# Mutating a minibinder against tagatose-6-phosphate kinase

The target is tagatose-6-phosphate kinase from Streptosporangiales. Its site comprises a largely hydrophobic helix face, the loop that follows it and a neighboring strand, with charged residues around the rim.

Target sequence: MILTVTLNAALDVTYELDAVAWGGSNRVRAVRRRAGGKGVNVARVLTALGADVLATGLLGGDTGDLIGADLDRAGIGHAFAPVAGSSRRTLTAVATASGEATVFNEPGPEITPAEWNSFLDRYRSMSSQARQAVALSAAAVRAPLAGDFDAGTHIRILPEITVQGVPCPS

Starting minibinder, 64 residues: RRDIELLGAIAADNARERFYEELRRRGIKYRELDPNIYVAEDEDGREVYVYMADDTVLVVRIRD

Here is the predicted structure of the unmutated complex.
Amino acid sequence: MILTVTLNAALDVTYELDAVAWGGSNRVRAVRRRAGGKGVNVARVLTALGADVLATGLLGGDTGDLIGADLDRAGIGHAFAPVAGSSRRTLTAVATASGEATVFNEPGPEITPAEWNSFLDRYRSMSSQARQAVALSAAAVRAPLAGDFDAGTHIRILPEITVQGVPCPS
Amino acid sequence: RRDIELLGAIAADNARERFYEELRRRGIKYRELDPNIYVAEDEDGREVYVYMADDTVLVVRIRD
Repeated sequence: MILTVTLNAALDVTYELDAVAWGGSNRVRAVRRRAGGKGVNVARVLTALGADVLATGLLGGDTGDLIGADLDRAGIGHAFAPVAGSSRRTLTAVATASGEATVFNEPGPEITPAEWNSFLDRYRSMSSQARQAVALSAAAVRAPLAGDFDAGTHIRILPEITVQGVPCPS
Repeated sequence: RRDIELLGAIAADNARERFYEELRRRGIKYRELDPNIYVAEDEDGREVYVYMADDTVLVVRIRD
């Protein structure tokens, strides 16, 4: 099985409208919601290819529940560790008249040392069963015990996990 | 169910552009199967598949 890690998972919300009226009221034509984050996107493509994949990382709050529900609906195998803080959203407004997209990125939740250690224990157990492990996220940079993770890359990783902004200088 | 090995990934807004630039930089020959699927050879002459979806590019080996 291929293990993917998403430390900054998001609910990607897309609004479609003709044009954005900045400072005004906007009526959108369509709203789409999808589980997002770099490791989730990798897992989604691998699942569509028929790979044996397990998506992992951190999910919290009502947004985390919506992310999990979308993963279930998409048939993406997953085993995220819970956190108390709510998972983030991204909001993309797509102006169909111009083809332009404007993105709003919410900050991710605070992760406690206990939550991070619980995730690490789960990760070590899951990675021992994995043929490959992939991480493309930097969300864990601020976690006190993230020193063993390297910064994520867009291209390389196998067989190791990489987290952006790690290790700390100390 | 397929036996797939992930060889590389790009997850970014410009993932397609980065991928095409990387192929050109390395002089890698490739063949387009459709706008989102390419075939190339790795360093050992084995076929690899490139899948593009949204802002994600995967390079995989498929073993059947």

At the outset, binder Ile4, Tyr51, Thr56 and Leu58 cover the target helix at Val42, Val45, Leu46 and Leu49. Binder Arg2, Ile4, Leu6 and Ala11 make backbone hydrogen bonds to target Gly50, Arg131, Gln132 and Lys38, respectively.

Each variant is built on, and compared with, the best design so far, called the template. All structures and binding outcomes here are in silico predictions, not measurements.

## Glu5Tyr/Leu7Trp/Ala11Gly

Predicted affinity falls sharply with these mutations, and the binder has no reliable placement. Binder Glu5 and Leu7 only graze the target in the template, whereas Ala11 rests against target Lys38. Glycine may loosen that strand, though the new aromatic rings could also be responsible.

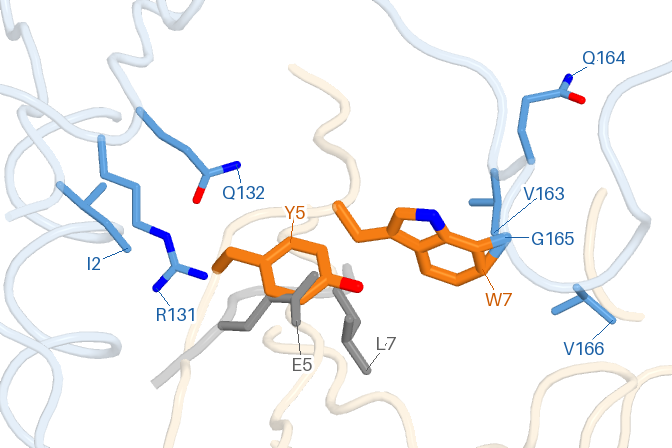
Leu7Trp and Glu5Tyr near target Ile2, Arg131 and Gln132, with old side chains gray, new ones orange and target residues blue. Dashes in these pictures mark polar contacts in a single prediction; the text goes by what most predictions agree on, which may be fewer bonds.

## Ile4Val/Ala9Val

Computed binding is essentially unchanged by this pair, so the template stays. The shorter binder Val4 keeps target Ala51 but loses Leu49 and the hydrogen bond to Arg131, while binder Val9 settles against target Leu136. As the pose shifts, binder Val60 gains target Leu49 and binder Thr56 leaves target Val42. Gains and losses plausibly cancel.

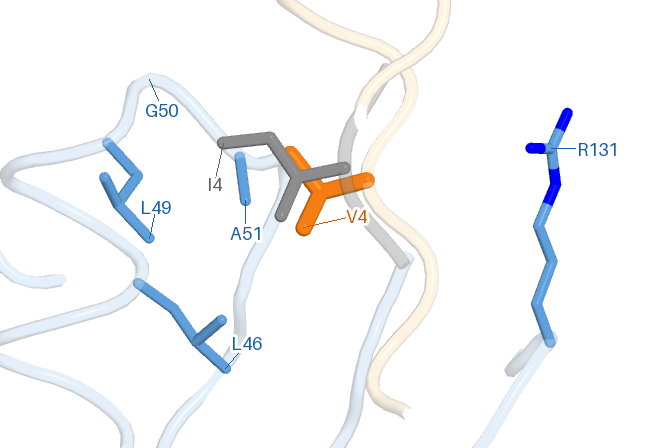
Ile4Val beside target Leu49, Ala51 and Arg131.

## Arg1Ala/Arg2Ser/Leu58Tyr

This variant underperforms badly in silico and yields no dependable complex. In the template, binder Leu58 nestles among target Val42, Val45 and Leu46, where tyrosine may be too bulky. Replacing binder Arg2 could also disturb its backbone bond to target Gly50.

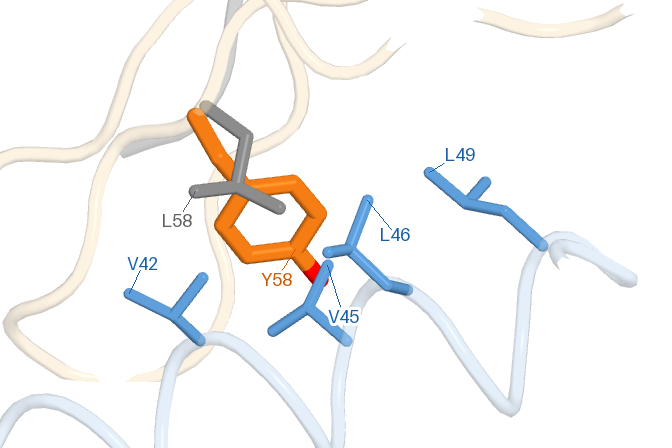
Leu58Tyr laid onto the template's pose, with target Val42, Val45, Leu46 and Leu49.

## Arg1Thr/Leu6Ile/Gly8Trp

Predicted binding is weaker with this combination. Binder Thr1 meets target Ala51 and Asp52, and binder Ile6 trades target Leu158 for Ile2 and Leu46 while keeping Val134 and Gln132. The tryptophan merely brushes target Leu158. Binder Ala11 loses its hydrogen bond to target Lys38, but with packing gained elsewhere, the contacts do not clearly explain the decline.

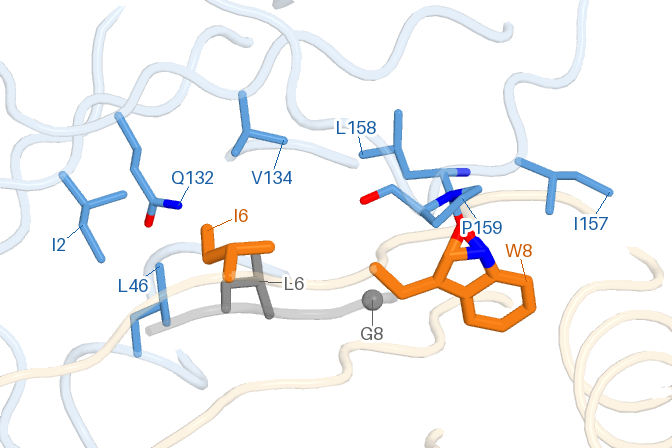
Leu6Ile and Gly8Trp with target Ile2, Leu46, Val134 and Leu158.

## Ala9Glu/Ala11Gly/Leu58Asn

Here the modelled interface deteriorates severely, leaving no trustworthy pose. In the template, binder Ala9 lies near target Val42 and Leu136, and binder Leu58 covers the hydrophobic helix face. Burying a charge or an amide without a polar partner is costly, which may explain the result, and glycine may add unwanted flexibility.

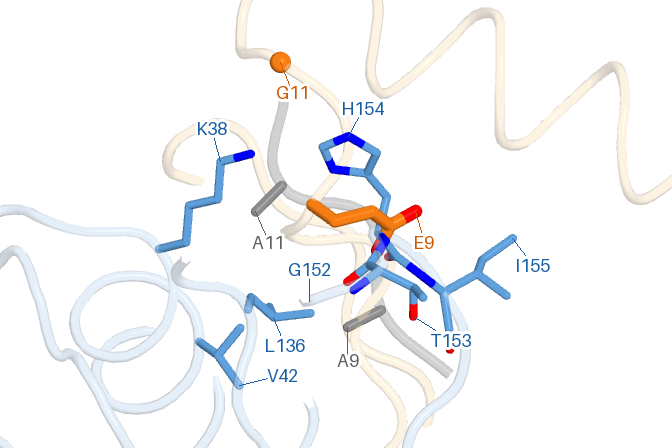
Ala9Glu and Ala11Gly overlaid on the template's pose, near target Lys38, Val42 and Leu136.

## Ile4Leu/Leu6Lys/Ile10Glu

Computed binding goes down steeply, and this variant cannot be placed with confidence. Lysine is a reasonable suspect, since it puts a charge where binder Leu6 contacts target Val134 and Leu158. Binder Ile4 also sits in the interface, however, and Ile10, which has no lasting target contact, could matter to the fold.

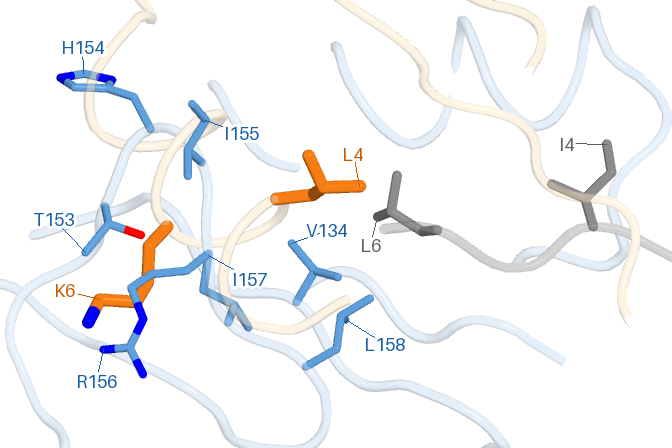
Ile4Leu and Leu6Lys laid onto the template's pose, near target Val134, Ile157 and Leu158.

## Arg1Ser/Arg2Asn

Predicted affinity falls when both arginines are replaced. The pose shifts, neither new residue holds on to the target, and the backbone bond from binder position 2 to target Gly50 disappears. That bond uses no side-chain atoms, so arginine may help indirectly by positioning the terminus.

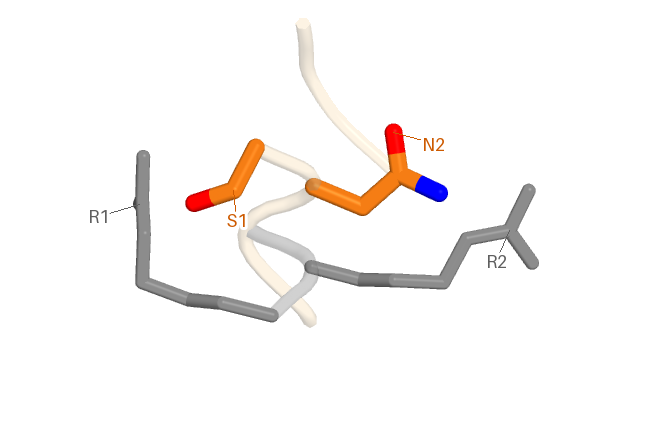
Arg2Asn and Arg1Ser, with the old binder laid onto the new pose and no target residue near enough to draw.

## Arg2Val/Glu5Ile/Leu58Glu

These mutations make predicted binding much weaker, with no credible pose. Glutamate puts a charge where binder Leu58 meets the target's aliphatic helix face. Tyrosine, asparagine and glutamate at this position all accompany large losses, suggesting a need for an aliphatic side chain, although none is tested alone.

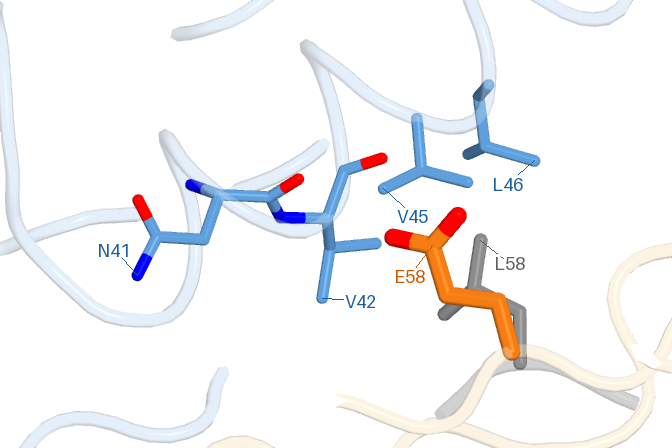
Leu58Glu overlaid on the template's pose, facing target Asn41, Val42, Val45 and Leu46.

## Ile4Val/Ala9Val/Leu23Ala

This variant outperforms the template in silico and replaces it. As before, binder Val4 keeps only target Ala51, and binder Val9 packs against target Leu136, which alanine hardly reaches. The valines alone are neutral, so the difference points to Leu23Ala, in the binder's helix. Neither side chain there steadily contacts the target, so the effect is presumably indirect; this time binder Thr56 stays on target Val42.

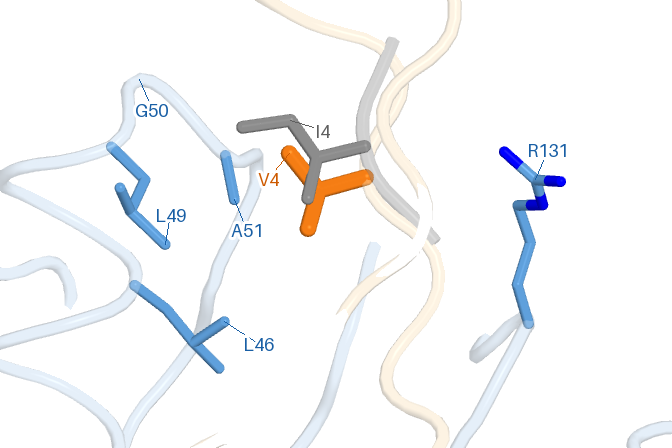
Ile4Val among target Leu46, Leu49, Ala51 and Arg131.

## Arg1Lys/Ala11Phe/Arg26Asn

Against the new template, computed binding goes down. Binder Lys1 still touches target Asp52 but lacks the salt bridge that arginine now makes. Binder Phe11 spreads over target Lys38, Val42 and Leu136 but loses the backbone bond to Lys38, and binder Asn26 gives up a faint contact with target Pro167. Binder Thr56 also leaves target Val42, so the ring's packing may come at the expense of existing contacts.

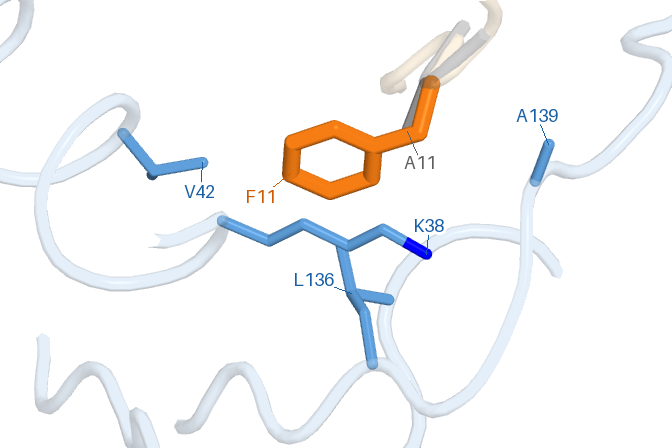
Ala11Phe with target Lys38, Val42 and Leu136, the old binder laid onto the new pose.

## Val4Thr/Glu5Lys/Arg63Met

Predicted affinity falls a long way with this set. Locally, little changes: binder Thr4 still meets target Ala51, binder Lys5 skims target Gln132, and binder Met63 has no steady partner. Elsewhere, binder Arg2 and Thr56 lose their packing against target Gly50 and Val42, respectively. The contacts do not fully account for so large a drop.

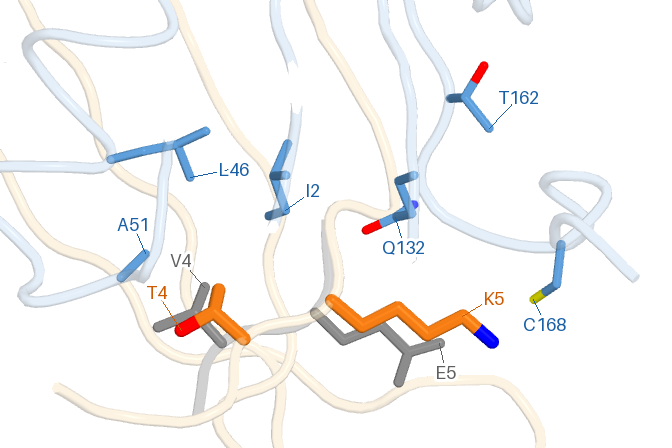
Val4Thr and Glu5Lys near target Leu46, Ala51 and Gln132.

## Leu6Trp/Asp44Asn/Arg63Lys

The modelled interface deteriorates drastically, and no reliable complex emerges. Of these binder residues, only Leu6 engages the target in the template, through a backbone bond to target Gln132. Tryptophan may be too large to let the strand lie close enough for that bond.

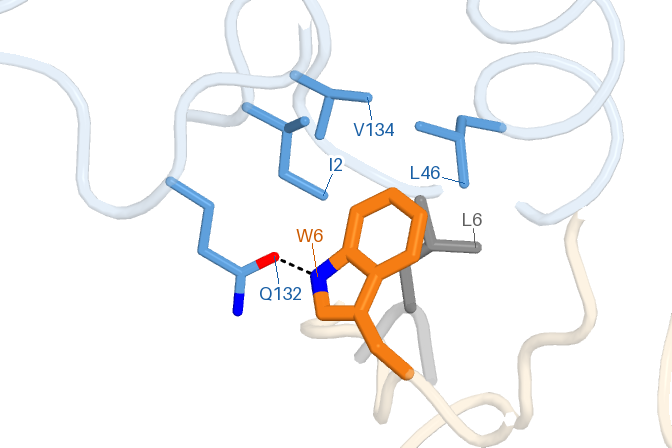
Leu6Trp beside target Ile2, Leu46, Gln132 and Val134.

## Ala53Glu/Thr56Val/Leu58Val

Predicted affinity rises, and all three mutations enter the template. Where alanine only grazes target Val45, binder Glu53 packs against it and forms a salt bridge with target Arg34. Binder Val56 swaps a hydroxyl for a methyl and extends from target Val42 to Lys38 and Asn41. Binder Val58 gives up target Leu46 but keeps Val42 and Val45.

Nonpolar groups on the helix and a complementary charge at its edge probably work together. Binder Ala11 loses its backbone bond to target Lys38, so that bond appears dispensable.

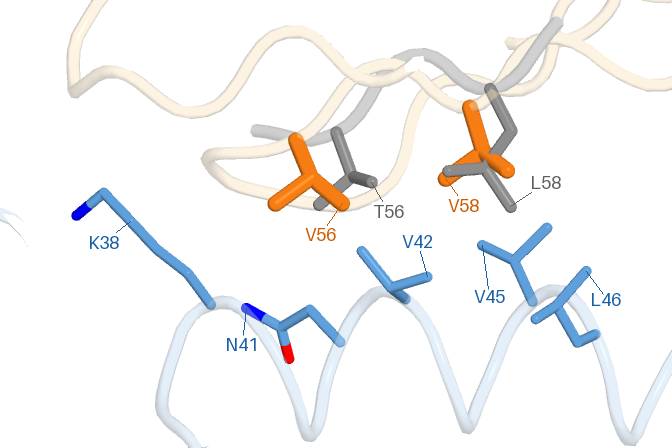
Leu58Val and Thr56Val against target Lys38, Asn41, Val42, Val45 and Leu46.

## Gly8Lys/Tyr51Phe

Computed binding goes up with this pair, which is carried forward. Binder Lys8 reaches target Gly152, whereas glycine has no stable contact. Binder Phe51 covers target Val45 and Leu49 as tyrosine does, and shedding the hydroxyl may suit that oily surface. The shifted pose also brings binder Val4 onto target Leu49. Neither mutation can take sole credit.

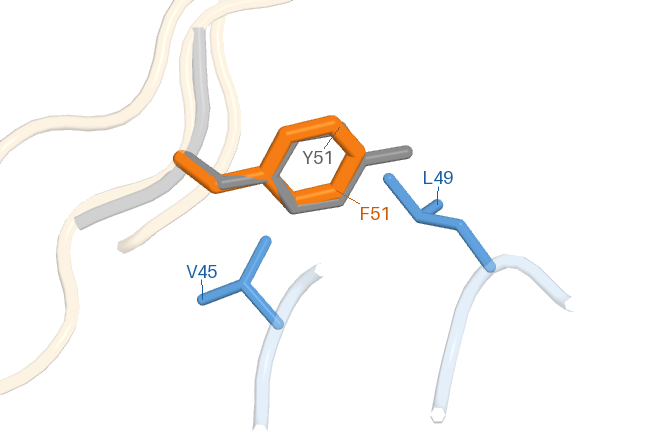
Tyr51Phe over target Val45 and Leu49, with the old binder laid onto the new pose.

## Ala12Asn/Glu22Pro/Asp55His

Predicted binding is far weaker for this variant. In the template, binder Asp55 makes a salt bridge to target Lys38 and a hydrogen bond to target Asn41; histidine keeps neither. Proline may also distort the binder's helix, while binder position 12 stays at the fringe of target Lys38. The lost polar contacts are a likely contributor.

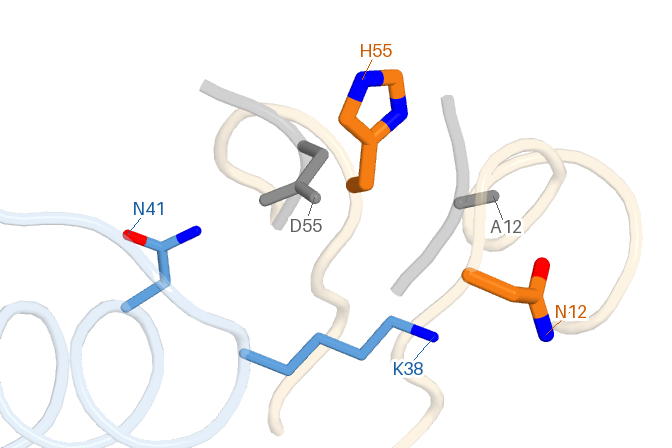
Asp55His and Ala12Asn near target Lys38 and Asn41.

## Arg1Ser/Ala15Pro/Glu22Tyr

The modelled interface improves, and this variant becomes the template. Binder Ser1 stays against target Asp52 without the salt bridge, while binder Pro15 and Tyr22, both in the helix, make no steady target contact. After a shift in pose, binder Arg2 packs against target Gly50 and binder Asp54 hydrogen-bonds to target Asn41. The benefit may come from this reseating.

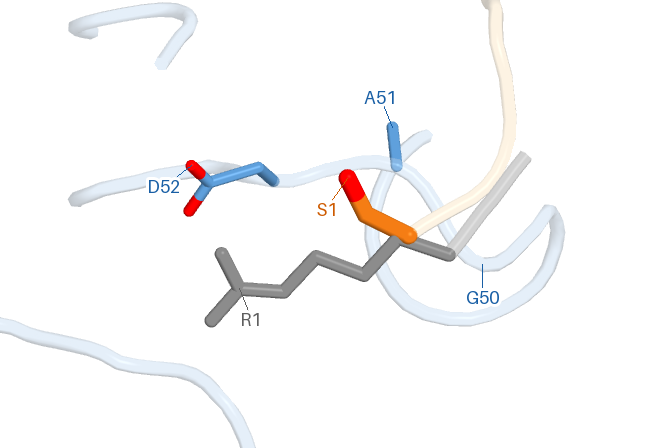
Arg1Ser near target Gly50, Ala51 and Asp52, the old binder overlaid on the new pose.

## Asp54Gly/Val57Ala

Predicted affinity holds about level, and neither mutation is kept. Glycine removes binder Asp54's hydrogen bond to target Asn41, but also its negative charge close to target Asp12, perhaps an even trade. Binder position 57 has no lasting target contact with either side chain.

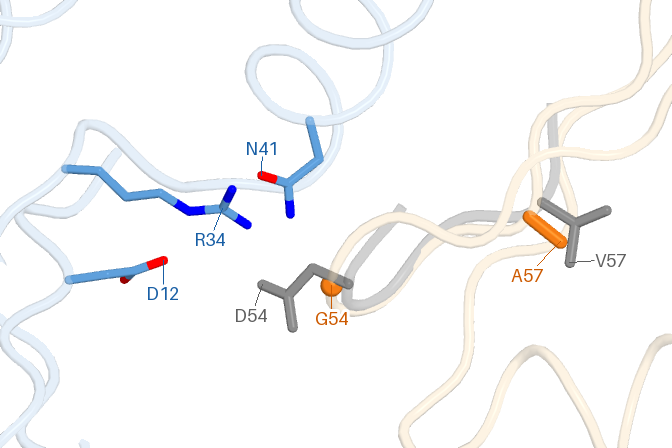
Asp54Gly and Val57Ala with target Asp12, Arg34 and Asn41.

## Ile28Ala/Lys29Pro/Asp42Arg

This combination underperforms in silico by a wide margin. None of these binder positions steadily touches the target, before or after. Yet the pose moves: binder Asp54 loses its bond to target Asn41 and binder Asp55 its packing against target Lys38, although binder Asp3 gains a salt bridge to target Arg131. A disturbed binder fold is one possible cause.

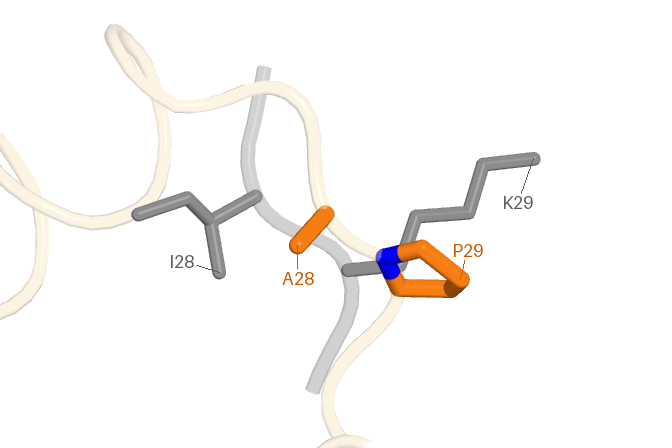
Ile28Ala and Lys29Pro, with the old binder laid onto the new pose and no target residue within drawing range.

## The final design and what the target favors

The best design is the template reached with Arg1Ser/Ala15Pro/Glu22Tyr, which also carries Ile4Val/Ala9Val/Leu23Ala, Ala53Glu/Thr56Val/Leu58Val and Gly8Lys/Tyr51Phe. Its predicted binding is far stronger than the starting design's, and its interface is modelled with confidence.

Final sequence: SRDVELLKVIAADNPRERFYEYARRRGIKYRELDPNIYVAEDEDGREVYVFMEDDVVVVVRIRD

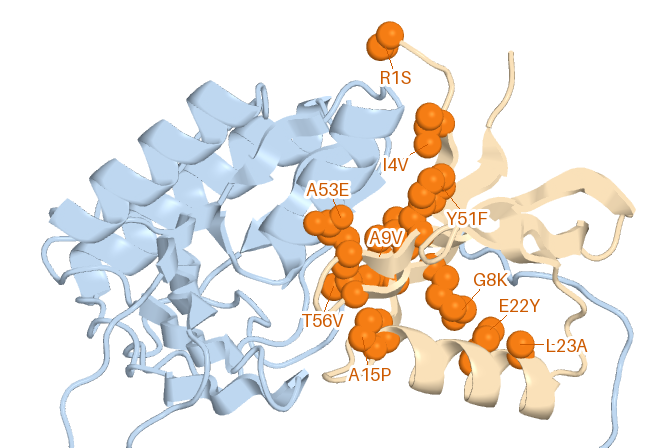
The whole final complex, with the target pale blue, the binder pale orange and side chains that differ from the start as orange spheres.

The predictions favor a hydrophobic cover for target Val42, Val45 and Leu49: compact aliphatic side chains at binder positions 4, 9, 56, 58 and 60, with phenylalanine at 51. Binder Leu6 adds packing against target Ile2 and Val134, and a small Ala11 suits target Lys38. Backbone hydrogen bonds tie binder Arg2, Val4 and Leu6 to target Gly50, Arg131 and Gln132. At the rim, acids facing the target's basic residues are favored, with binder Glu53 paired to target Arg34 and Arg44, and binder Asp55 to target Lys38.

Because the mutations come in groups, the warnings are tentative. On the binder, the predictions disfavor polar or aromatic residues at 58, lysine or tryptophan at 6, glycine or phenylalanine at 11, and replacement of Arg2 or Asp55. They also favor care away from the interface, where mutations can move computed binding in either direction.